Client: The target is an RloB domain-containing protein from Bacteroidota.

Target sequence: MSRSRAKRKKRKMNPTYWVFCEGETEEAYINFLKSHFRLPSIQIKAKVKGNSINQNYIAQYLKGAFTTSKDQVFLLYDIDAPKMLDRLCKIEDCELLISNPCIEFWFLLHYKNHKAVCKEAFCIKELKNRNGKYRKGIIDDQLLEKLVDKMDKAIERAKALDSPKNPSSTLYRLVELLKEA

Starting minibinder: MSRLEMLRWIKDMIEMIIKAIRAAMRRNIKQAGSSAEQFKAQEEFQEPIRIFRKALIEVERLIEEEEARQ

A model of the two together, with the target as the first chain:
Amino acid sequence: MSRSRAKRKKRKMNPTYWVFCEGETEEAYINFLKSHFRLPSIQIKAKVKGNSINQNYIAQYLKGAFTTSKDQVFLLYDIDAPKMLDRLCKIEDCELLISNPCIEFWFLLHYKNHKAVCKEAFCIKELKNRNGKYRKGIIDDQLLEKLVDKMDKAIERAKALDSPKNPSSTLYRLVELLKEA
Amino acid sequence: MSRLEMLRWIKDMIEMIIKAIRAAMRRNIKQAGSSAEQFKAQEEFQEPIRIFRKALIEVERLIEEEEARQ
């Protein structure tokens, strides 16, 4: 009786982490985090919206969903151009999970401690040199192994960089949150 | 004051603190110049917000437990 009731109430009070994503690679990474952590006390919901993300879209999307005061909103975006960061900074009540130049830089930090200025093409080439299977939108078995095995190292490397300058990623902040949950 | 009343008061105080931190964050963002400065201003407030969100989740758990005993 008491244990069953407490379980249902606990589930009602669990936060949802709403992650609005630029594209399929970001969504795939969030789905990896859901599967890896398997937190019974937190729901993680990814929504691909792309470059037209704004305050009104987020407000309307959440209006149609059940939300609580414990919910958190994250924006998972590349900032290879200043205009994207300008747009993201205008959105209120969210945490920016940004990667400069791209999310592939966050993946690269799992392989090496890269600090030099770089472009998206360089990051993709470096990933493919180490994992011939790498494709946008897909977390293949080799990448999956690296994301698990080197997660703490990637966090350490990302924290040493000067966000939002190239190169950097603050995606580690979500990973830290999930580890501490 | 009952335990349940005290817990609800603590919950209200934590919610007020989070709102105040967010208001301070928004003010600092508006006073910043470049997008990089705005991002840095926003980032300074993320850790305090996370601390109080964790406290809020715990207080709500304690409220649920106390309600179940009532």

Consultant: All structures and binding outcomes here are computer predictions, not measurements.

Client: How does the S35Y mutant compare with the starting design in affinity?

Consultant: It is predicted to fall short. The binder's Ser35, on helix 2, rests against the target's Leu85 and Asp86 and hydrogen-bonds to Asp86. Tyrosine keeps the packing but loses the bond, probably because its hydroxyl sits too far out. The starting design remains our template.

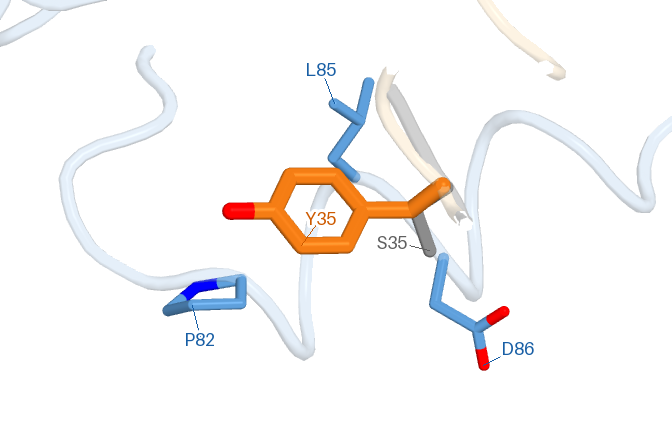
S35Y beside the target's Leu85 and Asp86, with the old side chain gray, the new one orange and target residues blue. These views use one predicted model apiece and draw its polar contacts as dashes; only those that persist from model to model count as bonds in the text.

Client: F39S: good idea or bad idea for binding?

Consultant: Bad idea; predicted binding drops. The binder's Phe39 nestles among the target's Leu85, Leu96, Ile98, Ser163, Pro164 and Thr170. Serine reaches only Leu85, which likely leaves this largely hydrophobic pocket underfilled.

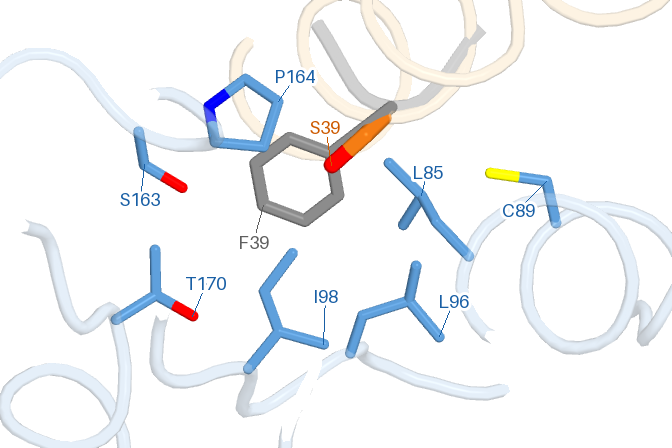
F39S amid the target's Leu85, Leu96, Ile98 and Pro164.

Client: If the template acquires Q46F and I57V, which way does binding move?

Consultant: Downward, the model suggests. On helix 2, Gln46 lies against the target's Glu95 and Arg173, while phenylalanine keeps only Glu95. Val57 grazes the target's Pro15 and Lys70, where isoleucine has no lasting contact. A nonpolar ring may suit those charged neighbors poorly, but either edit could be responsible.

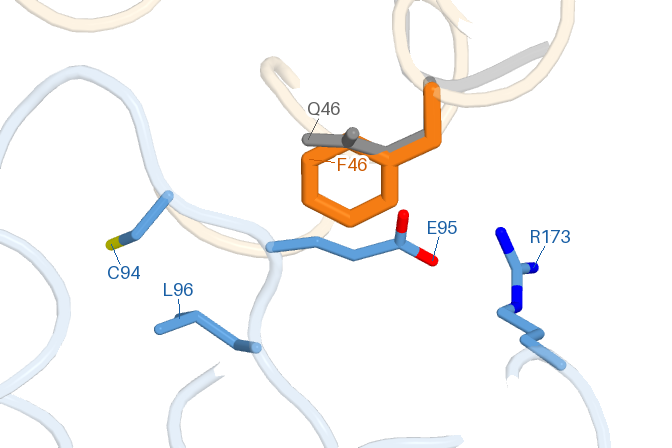
Q46F near the target's Glu95 and Arg173.

Client: Would switching to K54R improve our hit?

Consultant: No, it is a lateral change in the predictions. Lysine and arginine at binder position 54 both form a salt bridge with the target's Glu180, so either positive group seems adequate. Lys54 stays.

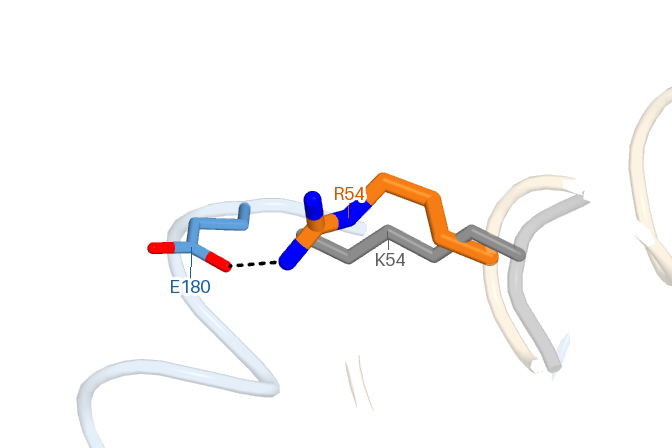
K54R next to the target's Glu180.

Client: How does a mutant with Q42N and Q46I measure up to the template?

Consultant: Its computed affinity is lower. The binder's Gln42 leans on the target's Leu96, whereas the shorter asparagine finds no stable partner in this mutant. Ile46 still touches the target's Glu95 and Arg173, but lacks glutamine's hydrogen-bonding amide. The pair does not reveal which change costs more.

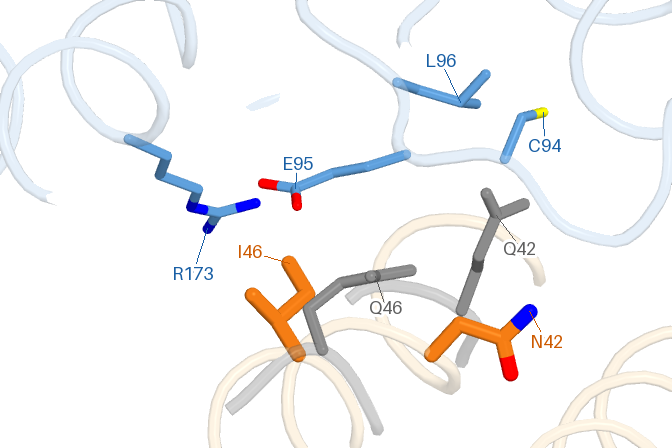
Q42N and Q46I beside the target's Glu95, Leu96 and Arg173.

Client: Is E64D a good idea?

Consultant: Neither good nor bad; modelled binding holds steady. Glu64, late in helix 2, only brushes the target's Lys9, Lys10 and Met13. Aspartate makes a salt bridge with the target's Lys12, perhaps too exposed to water to add much. The template keeps Glu64.

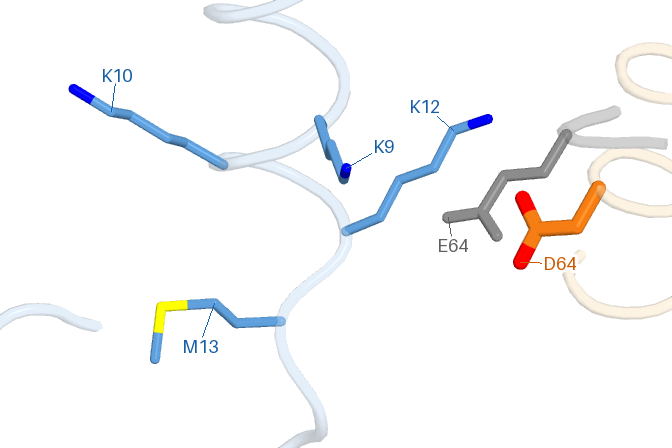
E64D near the target's Lys9, Lys10, Lys12 and Met13.

Client: Suppose the template takes on E43L and R53Q. Where does binding go?

Consultant: Upward, by prediction. The binder's Glu43 pairs with the target's Arg173 but sits near the like-charged Glu95. Leucine removes that possible repulsion and packs against Arg173, which now pairs with the binder's Glu47. Gln53 keeps arginine's contact with the target's Gln72 but loses its hydrogen bond to the Asp71 backbone. The binder's Gln46 also gains a bond to the target's Cys94 backbone. Neither edit can be credited alone, and both enter the template.

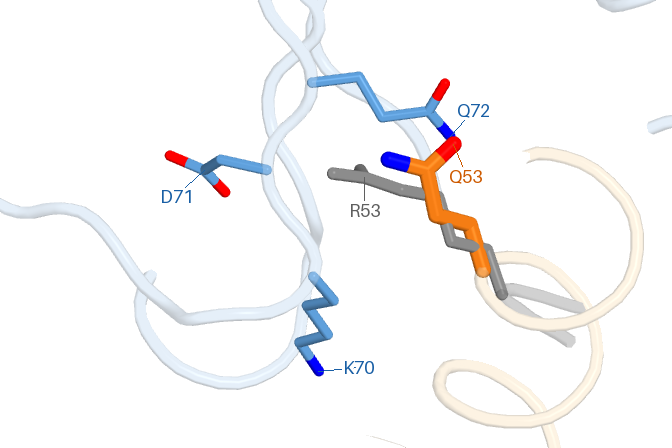
R53Q alongside the target's Lys70, Asp71 and Gln72.

Client: Would the E60D mutant be a step up?

Consultant: Yes, a predicted improvement. In this template, Glu60 on helix 2 touches the target's Lys70 without a salt bridge, and aspartate forms one. The shorter side chain presumably places its charge better. Asp60 is carried forward.

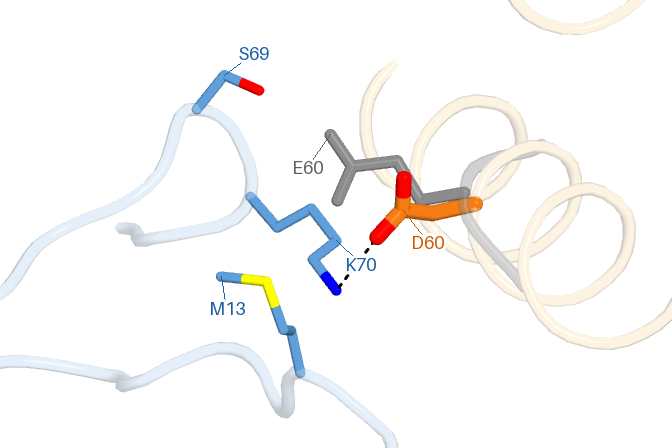
E60D beside the target's Met13, Ser69 and Lys70.

Client: Where does a mutant with R26I and R50M stand against the template?

Consultant: Far below it in predicted affinity. Arg26, on helix 1, touches the target's Glu92 and forms a salt bridge with Asp93; isoleucine does neither. Arg50, on helix 2, pairs with the target's Glu95, hydrogen-bonds to the Arg173 backbone and lies along Arg173 and Leu177. Methionine retains only Leu177. Losing positive partners for this acidic stretch is the likely cause, though each arginine's share is unknown.

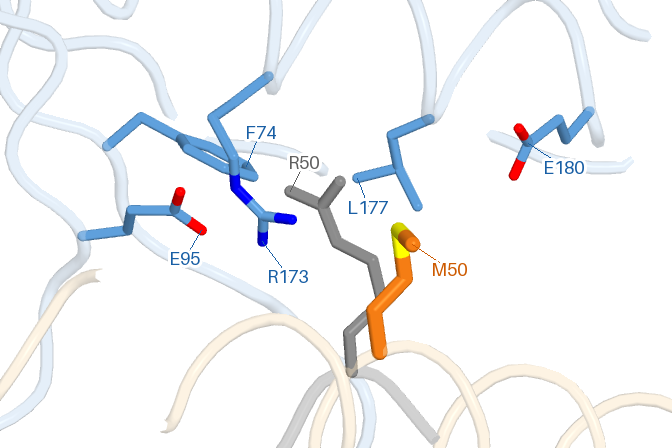
R50M among the target's Glu95, Arg173 and Leu177.

Client: D60H: good or bad for binding?

Consultant: Bad; binding is expected to weaken. Histidine still touches the target's Lys70, but the salt bridge made by the binder's Asp60 disappears. This suggests that the position needs a well-placed negative charge as well as contact.

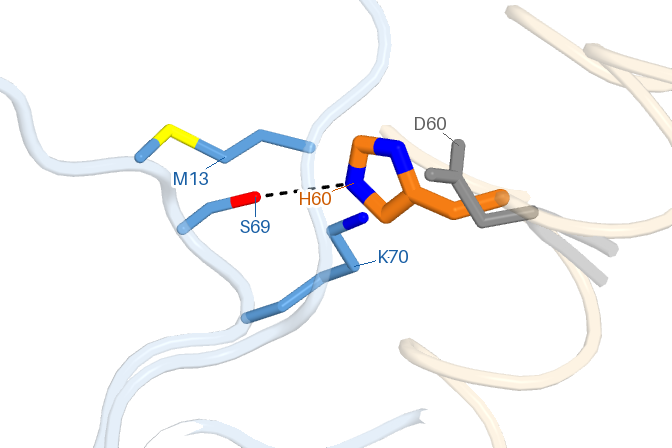
D60H facing the target's Lys70.

Client: With L43Y and A68K added, which direction does binding take?

Consultant: Probably none; the prediction stays flat. Like Leu43, the binder's Tyr43 packs against the target's Arg173, and it adds contact with Thr170 and a hydrogen bond to Tyr172. However, the binder's Arg50 loses its bond and packing with Arg173, so gains and losses may cancel. Position 68, at the end of helix 2, has no lasting target contact with either residue. Neither edit is kept.

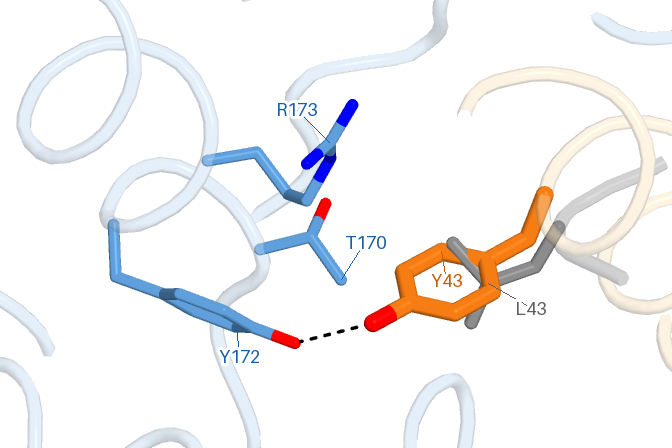
L43Y near the target's Thr170, Tyr172 and Arg173.

Client: Does swapping in A36E give us a better binder?

Consultant: No, the model sees a sideways move. The binder's Ala36 rests on the target's Pro164. Glutamate preserves that and adds a salt bridge with Lys165, whose benefit may be offset by the cost of shedding water. Ala36 stays.

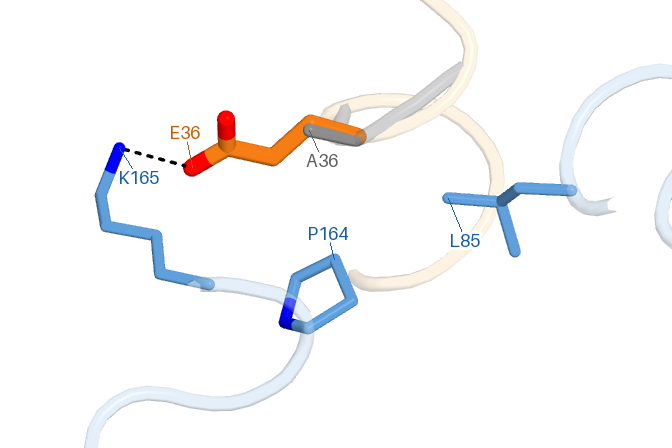
A36E beside the target's Pro164 and Lys165.

Client: How does R61K compare with the template?

Consultant: The two are closely matched in computed affinity. Neither arginine nor lysine at this helix 2 position holds a contact with the target, and the charge is unchanged. We keep Arg61.

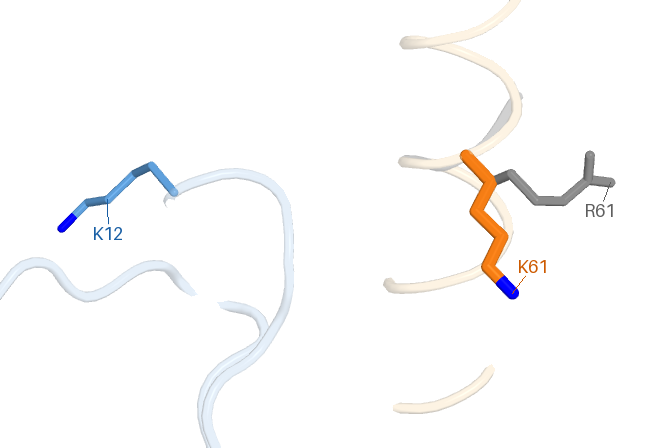
R61K with the target's Lys12.

Client: F39M with Q53Y: good idea or bad?

Consultant: Neither; predicted binding barely shifts. The binder's Met39 keeps phenylalanine's contacts with the target's Leu85, Leu96, Ile98 and Pro164, but gives up Ser163 and Thr170. Tyr53 touches the target's Gln72, as glutamine does, and also Lys70. Methionine seems to fill the pocket tolerably, although tyrosine could be masking a loss. The template is unchanged.

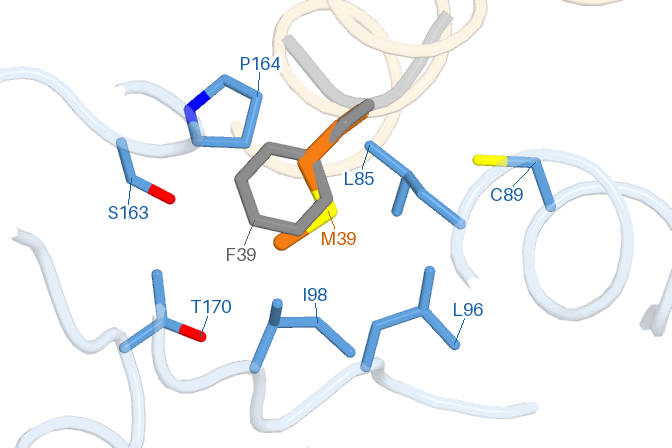
F39M amid the target's Leu85, Leu96, Ile98 and Pro164.

Client: If the current template acquires Q42N alone, how does binding move?

Consultant: It rises in the predictions. Here the binder's Gln42 only skims the target's Cys94, Glu95 and Leu96. Asparagine packs against Leu96 and hydrogen-bonds to the backbone of both Cys94 and Leu96, so its shorter reach appears to fit this strand edge. It makes no such bonds when paired with Q46I on the starting design, which suggests that its surroundings matter. Asn42 joins the template.

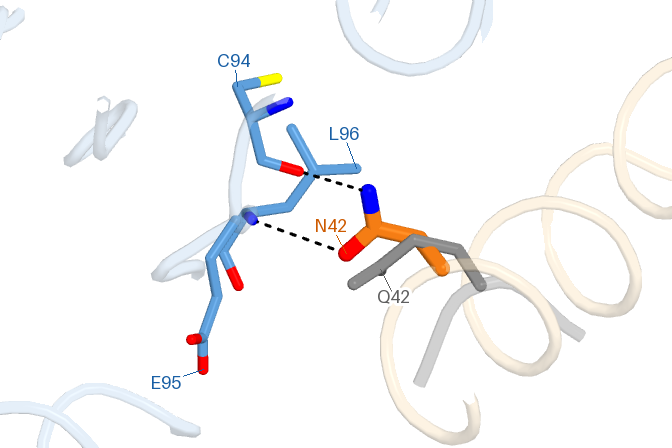
Q42N against the target's Cys94, Glu95 and Leu96.

Client: Would moving to N42F improve our hit?

Consultant: No, it is a large predicted setback. Phenylalanine at binder position 42 touches the target's Cys89 and Leu96, but its ring cannot make asparagine's backbone hydrogen bonds. It probably covers polar groups without satisfying them, and the extra packing does not compensate.

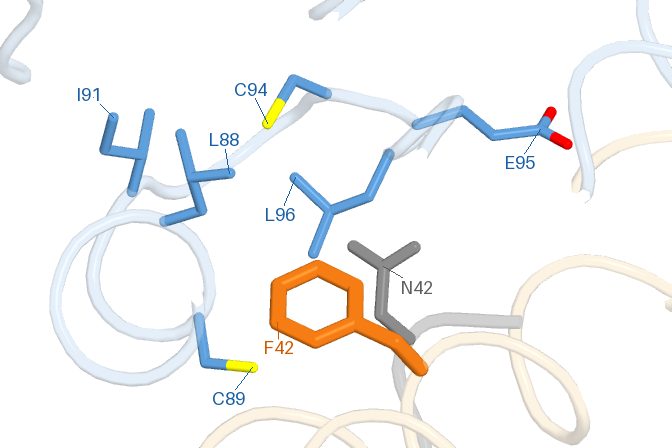
N42F near the target's Cys89, Cys94 and Leu96.

Client: How does the Q46L mutant fare against the template?

Consultant: Its modelled affinity falls short. Leucine keeps Gln46's contact with the target's Glu95 but loses the hydrogen bond to the Cys94 backbone. The binder's neighboring Asn42 also loses its bond to the target's Leu96. The mutants carrying phenylalanine or isoleucine here point the same way, suggesting a preference for a polar side chain.

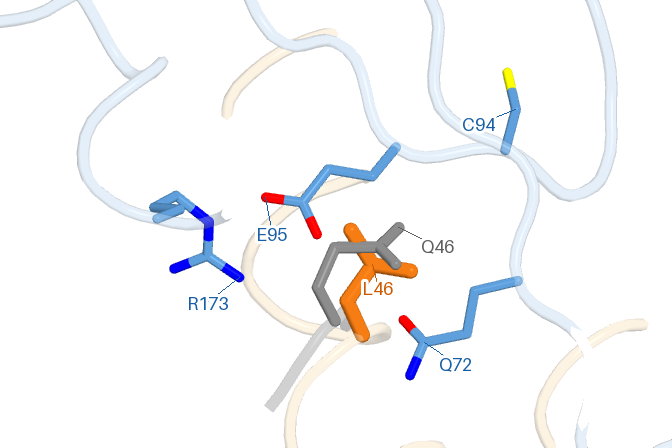
Q46L beside the target's Cys94, Glu95 and Arg173.

Client: Which design is best overall?

Consultant: The template carrying Q42N, E43L, R53Q and E60D. It is predicted to bind far better than the starting design, and its modelled interface is a confident one.

Final sequence: MSRLEMLRWIKDMIEMIIKAIRAAMRRNIKQAGSSAEQFKANLEFQEPIRIFQKALIEVDRLIEEEEARQ

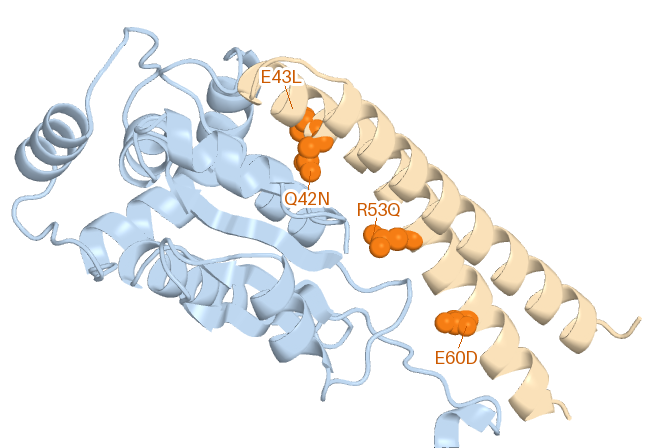
The whole final complex, with the target pale blue, the binder pale orange and side chains that differ from the start as orange spheres.

Client: So what does this target want from a binder?

Consultant: The predictions favor a helix that combines a hydrophobic anchor with precisely placed polar groups. Binder position 39 needs a large nonpolar side chain for the pocket around the target's Leu85, Leu96 and Ile98. Phenylalanine serves, and methionine may. Binder Asn42 and Gln46 supply amides for the target's backbone at Cys94 and Leu96, while Ser35 offers a short hydrogen-bond donor to the target's Asp86.

Among charges, the predictions favor binder Arg26 and Arg50 facing the target's Asp93 and Glu95, and binder Asp60 facing Lys70. Lysine or arginine does equally well at position 54, opposite the target's Glu180. Uncharged Leu43 and Gln53 are favored as a pair.

They argue against shrinking position 39 to serine, putting tyrosine at 35, placing hydrophobic side chains at 42 or 46, stripping both arginines, or removing the charge at 60. New salt bridges from the outlying positions 36 and 64 bring no clear predicted gain.